User: What is the target?

Reply: It is an MPN domain-containing protein from Paremcibacter congregatus. The site spans a helix and nearby strands and loops, mixing hydrophobic and charged side chains.

User: The binder is an antibody Fv.

Target sequence: MMQLILSDKLMTQICHHVAADYPREACGLLIGLRDGGDEGQVTGVVPSPNMAADPHVSFEIDPALILKYHKQLRDKDDIILGHYHSHPEGLARPSDRDRQQNYDPAMVWVIVQVSKGHIGGVKAFLAPETQADFDVVPIVLF

Starting design: VH: EVQLQQSGAELVKPGASVKLSCTASGFTFTNHYMHWVKQRPEQGLEWIGRINAHNGYTRYDPKFQGKATITADTSSNSAYLQVSSLTSEDTAVYYCARNKLGPQYLDYWGQGTSVTVSS VL: DIQMTQTTSSLSASLGDRVTISCRASQDISIYLNWYQQKPDGTVKLLIYYVEIPKSGVPSRFSGSGSGTDYSLTISNLEQEDVATYFCQQAFGTVWTFGGGTKLEIK

Here is the predicted structure of the unmutated complex.
């Protein structure tokens, strides 16, 4: 069972971005390390513009940003560990679309509930390798 | 040095099963998916599926569901492909390839194993 | 399934030429487009990942480009060792798929 290690500074960066983008979905990349499948450690947060056609109800991380970070991480131990996005007036859990399109269990999902510009909750998930639901991943702050 | 060493060529009868092996060296096996890819004579590459070497979970192209079974053994750093109920359509070269958890590409491939199904 | 189409199944070119191999996806696949080289002896190697990033050790004459549904691999200054079949592959969907391949020959 995996846990996600995240500093208070990086959590604050995510939450600040989410609150600033409300009522649009905010999104971005999580850079970090994956240790044997039991632990993820976030080492960087990369905010993205939301490229979705309707950013109030969906998100799309800028493909140019994704490519930029794959180039920067070439030959390094850090990887794109996962991503974050917000649910304005929604729950901090994966949507039905997320469940149908997700296929990479190495990807960590951080979902931030935001209501009326205020952070409601932050939860992390590991994408399932089957059609089962996402696994909740504990966030450990330090 | 990263290496994927595949088992030798197979000559098998219709209706039988075959189990191919792919032994990894030079990297941490449990940090990778292992994939299998089929190539029939004079044809393109077909993705069969993958296994997560850490937890053993598999995913298949639906057309190989029930035909192919992918397994892994962490004690021997090996992935396996079993192809059942062999027919002439199963005559192919089968490749294993690795995929580090996270990135979405096959960065090293085995040499291929030729399987011939003869009547 | 996401279908990958390489309309040109074979190409003939001369040493030193610039050649371009095209690949089209049945839907937008973001950056999840890779290129592989299969030599005549069957050896398969990753050339380019995520549209344009060369794998370590790949000669600089290989480059990739494209976005959305349309992608291409360019080989500048063609060399004899470049005789191979080139496959595009998408890793966007839950099922990975390859293009049909483009066989490159030197005339």
């Amino acid at each position: 069972m995996m846990q996600l290690i995240l500093s208070d500074k990086l959590m604050t960066q995510i939450c600040h971005h989410v609150a600033a983008d409300y009522p649009r979905e905010a999104c971005g990349l999580l850079i970090g390390l994956r240790d044997g499948g039991d632990e993820g450690q976030v080492t960087g947060v990369v905010p993205s513009p939301n490229m979705a056609a309707d950013p109030h109800v969906s998100f799309e991380i800028d493909p140019a940003l994704i490519l930029k970070y794959h180039k920067q991480l070439r030959d390094k131990d850090d990887i794109i560990l996962g991503h974050y996005h917000s649910h304005p007036e929604g729950l901090a859990r994966p949507s039905d679309r997320d469940r149908q399109q997700n296929y990479d269990p190495a990807m960590v999902w951080v979902i931030v509930q935001v209501s009326k510009g205020h952070i409601g909750g932050v939860k992390a998930f590991l994408a399932p390798e089957t059609q089962a639901d996402f696994d909740v991943v504990p966030i450990v702050l330090f | 040095e990263v290496q994927l060493q595949q088992s030798g060529a197979e000559l098998v009868k219709p209706g039988a099963s075959v189990k191919l092996s792919c032994t990894a060296s030079g990297f941490t096996f449990t940090n990778h998916y292992m994939h299998w890819v089929k190539q029939r004579p004079e044809q393109g590459l077909e993705w069969i599926g993958r296994i997560n070497a850490h937890n053993g979970y598999t995913r298949y192209d639906p057309k190989f569901q029930g035909k192919a079974t992918i397994t892994a053994d962490t004690s021997s750093n090996s992935a396996y492909l079993q192809v059942s109920s062999l027919t002439s359509e199963d005559t192919a070269v089968y490749y294993c390839a690795r995929n580090k958890l996270g990135p979405q590409y096959l960065d090293y491939w085995g040499q291929g194993t030729s399987v011939t199904v003869s009547s | 399934d996401i279908q990958m189409t390489q309309t040109t199944s074979s190409l003939s070119a001369s040493l030193g030429d610039r050649v371009t191999i095209s690949c089209r996806a049945s839907q937008d696949i973001s950056i999840y487009l890779n290129w592989y080289q299969q030599k005549p002896d069957g050896t398969v190697k990753l050339l380019i990942y995520y549209v344009e990033i060369p794998k370590s050790g790949v000669p600089s004459r290989f480059s990739g480009s494209g976005s959305g549904t349309d992608y291409s691999l360019t080989i500048s200054n063609l060399e004899q060792e470049d005789v191979a079949t080139y496959f595009c592959q998408q890793a966007f969907g839950t099922v990975w798929t390859f293009g049909g391949g483009t066989k490159l020959e030197i005339k």

How should I read each round?

Reply: Every structure and outcome here is predicted, and none is measured. Each round is compared with the incumbent, the best design so far. Binder residues are marked heavy or light, and all others are the target's. Numbering is sequential along each chain, not by an antibody scheme.

User: Light Phe92 grazes target Tyr103. What is your verdict on light p.Phe92Asp: a help, a hindrance, or neither?

Reply: A large predicted hindrance. No reliable binding pose emerges. Replacing an aromatic ring with a charge probably suits the neighbourhood of Tyr103 poorly.

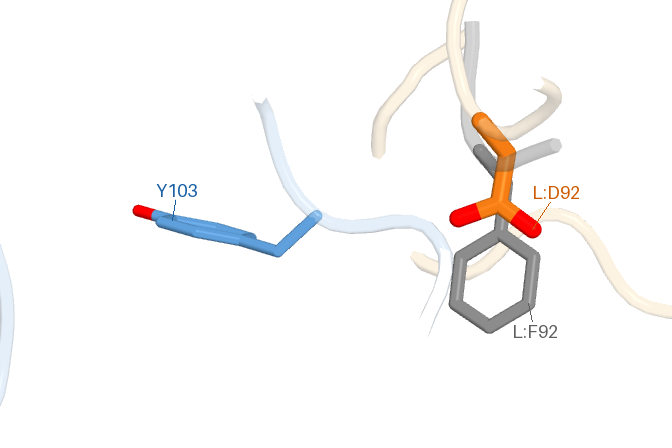
Light p.Phe92Asp beside target Tyr103, with the old side chain gray, the new one orange and target residues blue. In every panel, a dashed line is a polar contact in that particular model; some don't hold up in repeat predictions, and the text doesn't count them.

User: The backbone of light Pro54 hydrogen-bonds to target Arg74. What happens with light p.Pro54Ile?

Reply: Predicted binding is roughly unchanged, so the incumbent stays. The bond persists, presumably because it needs no particular side chain, and light Ser56 gains one to Asp75.

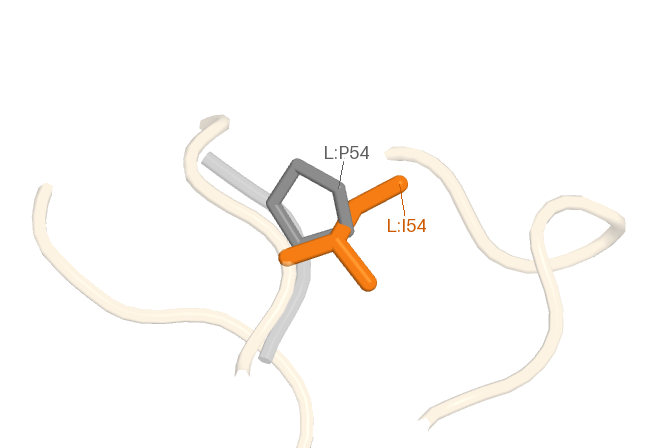
Light p.Pro54Ile, with no target residue near enough to draw.

User: Light Gly93 has no lasting target contact. Does light p.Gly93Ile hurt binding?

Reply: No, it is predicted to help, and this becomes the incumbent. The isoleucine rests against Tyr103, while light Ile53 gains contact with Arg74 and light Thr94 with Pro105. A hydrophobic side chain likely covers aromatic surface that glycine cannot reach.

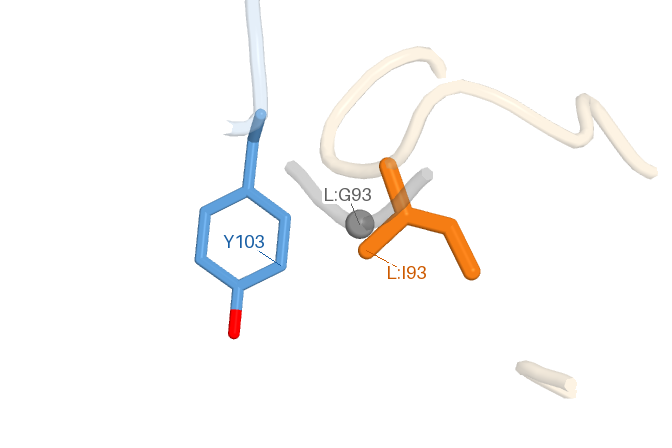
Light p.Gly93Ile with target Tyr103.

User: Light Lys55 only brushes target Arg74. Is the light p.Lys55Tyr variant worse than the incumbent?

Reply: Yes, it is predicted to be worse and is dropped. Tyrosine also only brushes Arg74, and light Ile53 loses its contact there. The ring may nudge the loop out of place.

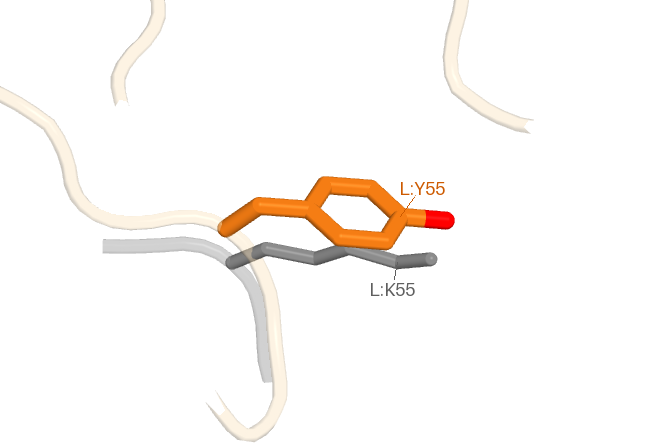
Light p.Lys55Tyr, with no target residue within drawing range.

User: Heavy Gln104 lies against target Asp104, light Tyr49 grazes Arg74, and light Thr94 rests on Pro105. Is heavy p.Gln104Arg + light p.Tyr49Gln + light p.Thr94Ser a help, a hindrance, or neither?

Reply: A predicted help, and all three swaps carry forward. Heavy Arg104 adds a salt bridge to Asp104, light Gln49 still grazes Arg74, and light Ser94 lets go of Pro105. Elsewhere, heavy Lys100 meets Ile79, light Ser56 bonds to Asp75, and light Ile53 leaves Arg74. The charge pairing is a plausible cause, but no swap is tested alone.

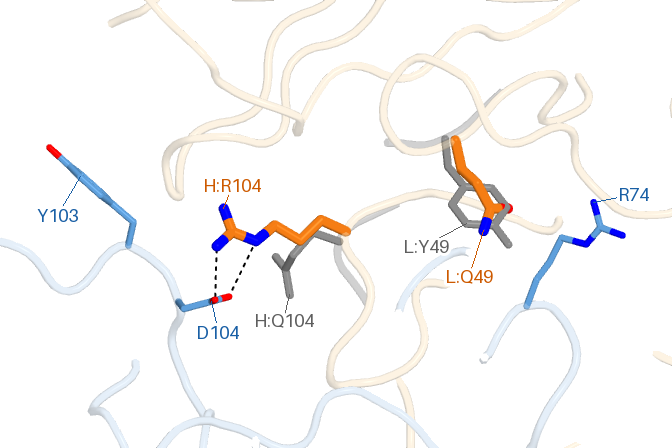
Heavy p.Gln104Arg + light p.Tyr49Gln with target Arg74, Tyr103 and Asp104.

User: Heavy Tyr33 presses against target Glu129 and hydrogen-bonds to it. What happens if we go with heavy p.Tyr33Asp?

Reply: Predicted binding gets much weaker, with no dependable pose. Aspartate likely fails by removing both ring and hydrogen-bond donor while putting a negative charge near Glu129.

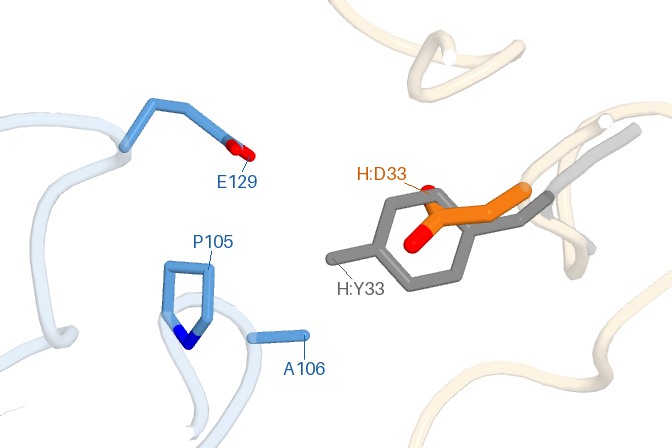
Heavy p.Tyr33Asp with target Pro105, Ala106 and Glu129.

User: Light Pro54 still holds target Arg74 through its backbone. Does light p.Pro54Leu hurt?

Reply: No, modelled binding is essentially unchanged, and proline stays. Leucine keeps the same bond, as isoleucine does, again suggesting that the backbone does the work.

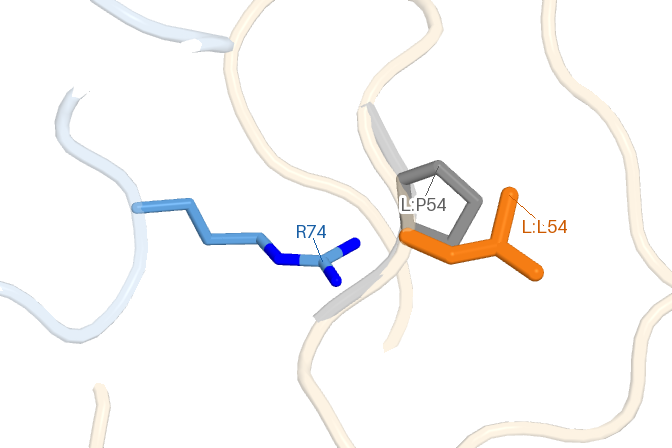
Light p.Pro54Leu with target Arg74.

User: Heavy Asn31 hydrogen-bonds to the backbone of target Gly36, heavy Leu101 skims Arg34 and Ile79, and light Tyr50 leans on His70. Is heavy p.Asn31Ile + heavy p.Leu101Val + light p.Tyr50Asn worse than the incumbent?

Reply: Yes, far worse by prediction. There is no trustworthy pose to inspect. Losing a hydrogen-bonding amide and the ring against His70 could both matter, but their shares cannot be separated.

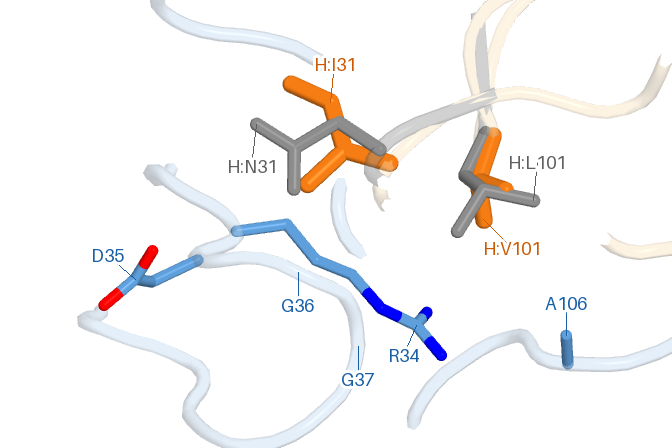
Heavy p.Asn31Ile + heavy p.Leu101Val, overlaid on the earlier design's pose, with target Arg34, Asp35, Gly36 and Gly37.

User: Heavy Lys100 touches target Ile79 and bonds to the Asp77 backbone. Light Ile53 sits on Leu67, His70 and Lys71, and light Ser56 bonds to Asp75. Your verdict on heavy p.Lys100Tyr + light p.Ile53Arg + light p.Ser56Ala?

Reply: A severe hindrance, as computed, leaving no credible pose. Arginine may fit poorly beside hydrophobic Leu67 and positive Lys71, and the other swaps replace hydrogen-bonding groups. Any could be responsible.

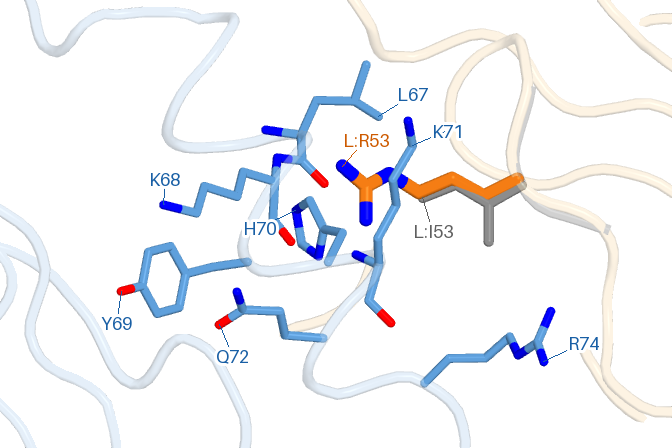
Light p.Ile53Arg, overlaid on the earlier design's pose, with target residues including Leu67, His70 and Lys71.

User: Heavy Asn52 and heavy Asn55 both hydrogen-bond to target Glu129, and light Phe92 now rests on Tyr103. What happens with heavy p.Asn52Ser + heavy p.Asn55Leu + light p.Phe92Ser?

Reply: Binding is expected to get far weaker. Neither serine keeps a stable contact, heavy Leu55 lies against Gly37, and heavy Tyr57 loses Thr130. Stripping partners from both Glu129 and Tyr103 probably explains the drop.

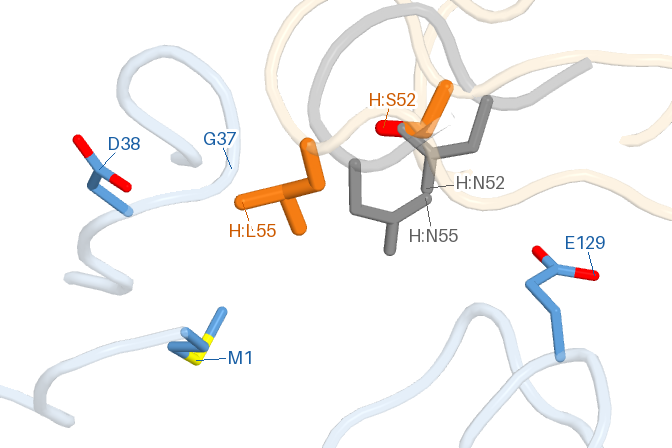
Heavy p.Asn55Leu + heavy p.Asn52Ser with target Met1, Gly37, Asp38 and Glu129.

User: Heavy Gly102 skims target Ile79, Ile80 and Met107, light Pro54 bonds to Arg74, and light Phe92 contacts Tyr103. Does heavy p.Gly102Asp + light p.Pro54Gly + light p.Phe92Pro hurt?

Reply: Yes, it hurts predicted binding badly. Heavy Asp102 meets Ile79 and Ile80, bonding to the latter's backbone, and heavy Leu101 reaches Arg34. Light Gly54 keeps the backbone bond. However, light Pro92 loses Tyr103, heavy Lys100 loses Asp77 and Ile79, and heavy Pro103 loses Ile79. The missing ring and a charge among hydrophobic residues may outweigh the new contacts.

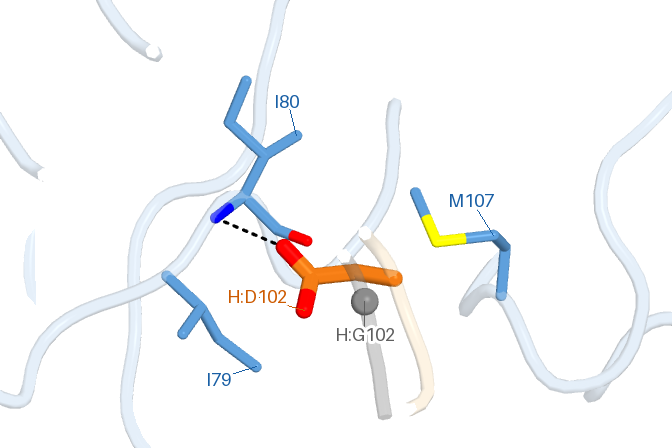
Heavy p.Gly102Asp with target Ile79, Ile80 and Met107.

User: Heavy Asn31 bonds to target Gly36, heavy Tyr57 covers Glu129 and Thr130, and light Glu52 touches Leu67. Is heavy p.Asn31His + heavy p.Tyr57His + light p.Glu52Trp worse than the incumbent?

Reply: Yes, it is modelled as much worse. Heavy His31 shifts to Asp35, heavy His57 has no lasting contact, and light Trp52 stays on Leu67. Heavy Lys100 gains a bond to the Lys76 backbone, but light Ile93 leaves Tyr103. Poorer packing at several sites is a likely cause.

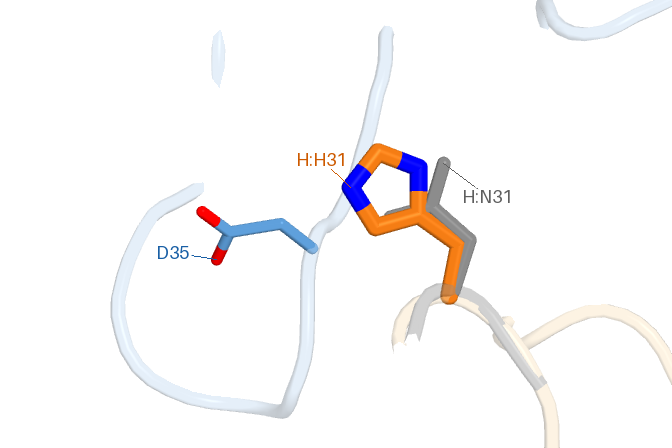
Heavy p.Asn31His with target Asp35, the old binder overlaid on the new pose.

User: Heavy Thr30 lightly touches target Gly36 and Gly37. Is heavy p.Thr30Ser a help, a hindrance, or neither?

Reply: Neither, really, in the prediction, so threonine stays. Serine still brushes Gly36, suggesting that the methyl group contributes little.

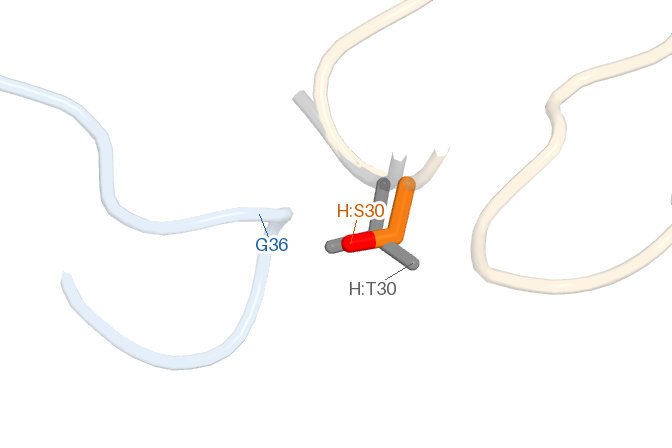
Heavy p.Thr30Ser with target Gly36.

User: Light Ser30 grazes target Pro63, light Tyr50 leans on His70, and light Glu52 touches Leu67. What happens with light p.Ser30Ile + light p.Tyr50Leu + light p.Glu52Tyr?

Reply: Computed binding weakens sharply. Light Ile30 and light Ile31 meet Pro63, light Leu50 covers Leu67 and His70, and light Tyr52 keeps Leu67. Heavy Tyr33 gains a bond to the Pro105 backbone, while heavy Lys100 loses Asp77 and heavy Pro103 loses Ile79. These contacts do not readily explain so large a drop.

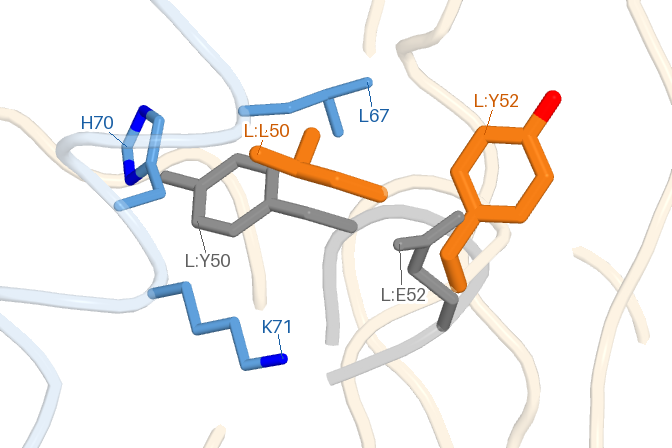
Light p.Tyr50Leu + light p.Glu52Tyr with target Leu67, His70 and Lys71.

User: Heavy Pro103 sits against target Ile79. Does heavy p.Pro103Gln hurt?

Reply: No, it helps predicted binding and joins the incumbent. Glutamine merely skims His70 and Ile79, and heavy Lys100 loses Asp77 and Ile79, so the contacts leave the gain unexplained. Removing proline might let the loop relax.

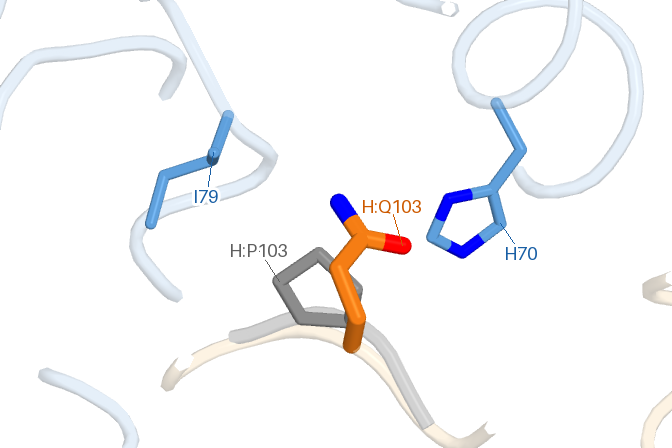
Heavy p.Pro103Gln with target His70 and Ile79.

User: Heavy Gly102 skims target Ile79, Ile80 and Met107, light Ile31 rests on Ile66 and Leu67, and light Tyr50 on His70. Is heavy p.Gly102Glu + light p.Ile31Lys + light p.Tyr50Val worse than the incumbent?

Reply: Yes, it is predicted to be far worse, with no convincing pose. Charges beside hydrophobic patches and the loss of the ring on His70 may all contribute.

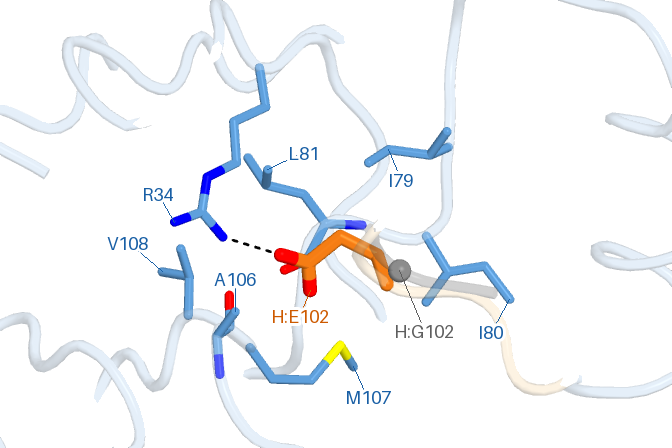
Heavy p.Gly102Glu with target residues including Arg34, Ile79, Ile80 and Met107.

User: Which design comes out best?

Reply: The one carrying heavy p.Pro103Gln + heavy p.Gln104Arg + light p.Tyr49Gln + light p.Gly93Ile + light p.Thr94Ser. It is predicted to bind far better than the start, with moderate confidence in its interface.

Final design: VH: EVQLQQSGAELVKPGASVKLSCTASGFTFTNHYMHWVKQRPEQGLEWIGRINAHNGYTRYDPKFQGKATITADTSSNSAYLQVSSLTSEDTAVYYCARNKLGQRYLDYWGQGTSVTVSS VL: DIQMTQTTSSLSASLGDRVTISCRASQDISIYLNWYQQKPDGTVKLLIQYVEIPKSGVPSRFSGSGSGTDYSLTISNLEQEDVATYFCQQAFISVWTFGGGTKLEIK

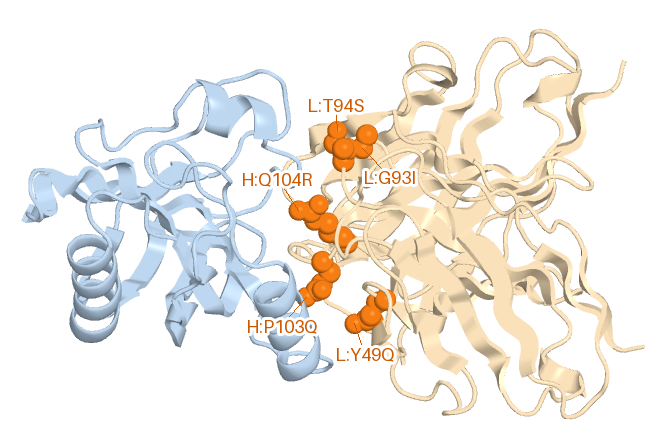
The whole final complex, with the target pale blue, the binder pale orange and side chains that differ from the start as orange spheres.

User: What does this target want from a binder?

Reply: The predictions favor hydrogen-bond donors and rings around target Glu129, supplied by heavy Tyr33, heavy Asn52 and heavy Tyr57. Polar heavy Asn31 and heavy His54 hold the loop from Gly36 to Asp38. Target Tyr103 suits hydrophobic partners, light Phe92 and light Ile93, while Asp104 appears to suit a positive one, heavy Arg104.

Along the helix, the favored design sets light Ile31, light Tyr50 and light Ile53 against Ile66, Leu67 and His70, and pairs light Glu52 with Lys71. Glutamine is favored over proline at heavy 103. Light 54 tolerates isoleucine or leucine, and heavy 30 tolerates serine.

The predictions disfavor aspartate at heavy 33 or light 92, and tyrosine at light 55. Acids at heavy 102, positive charges at light 31 or light 53, and replacing light Tyr50 also look unfavorable, though that evidence comes only from combined swaps.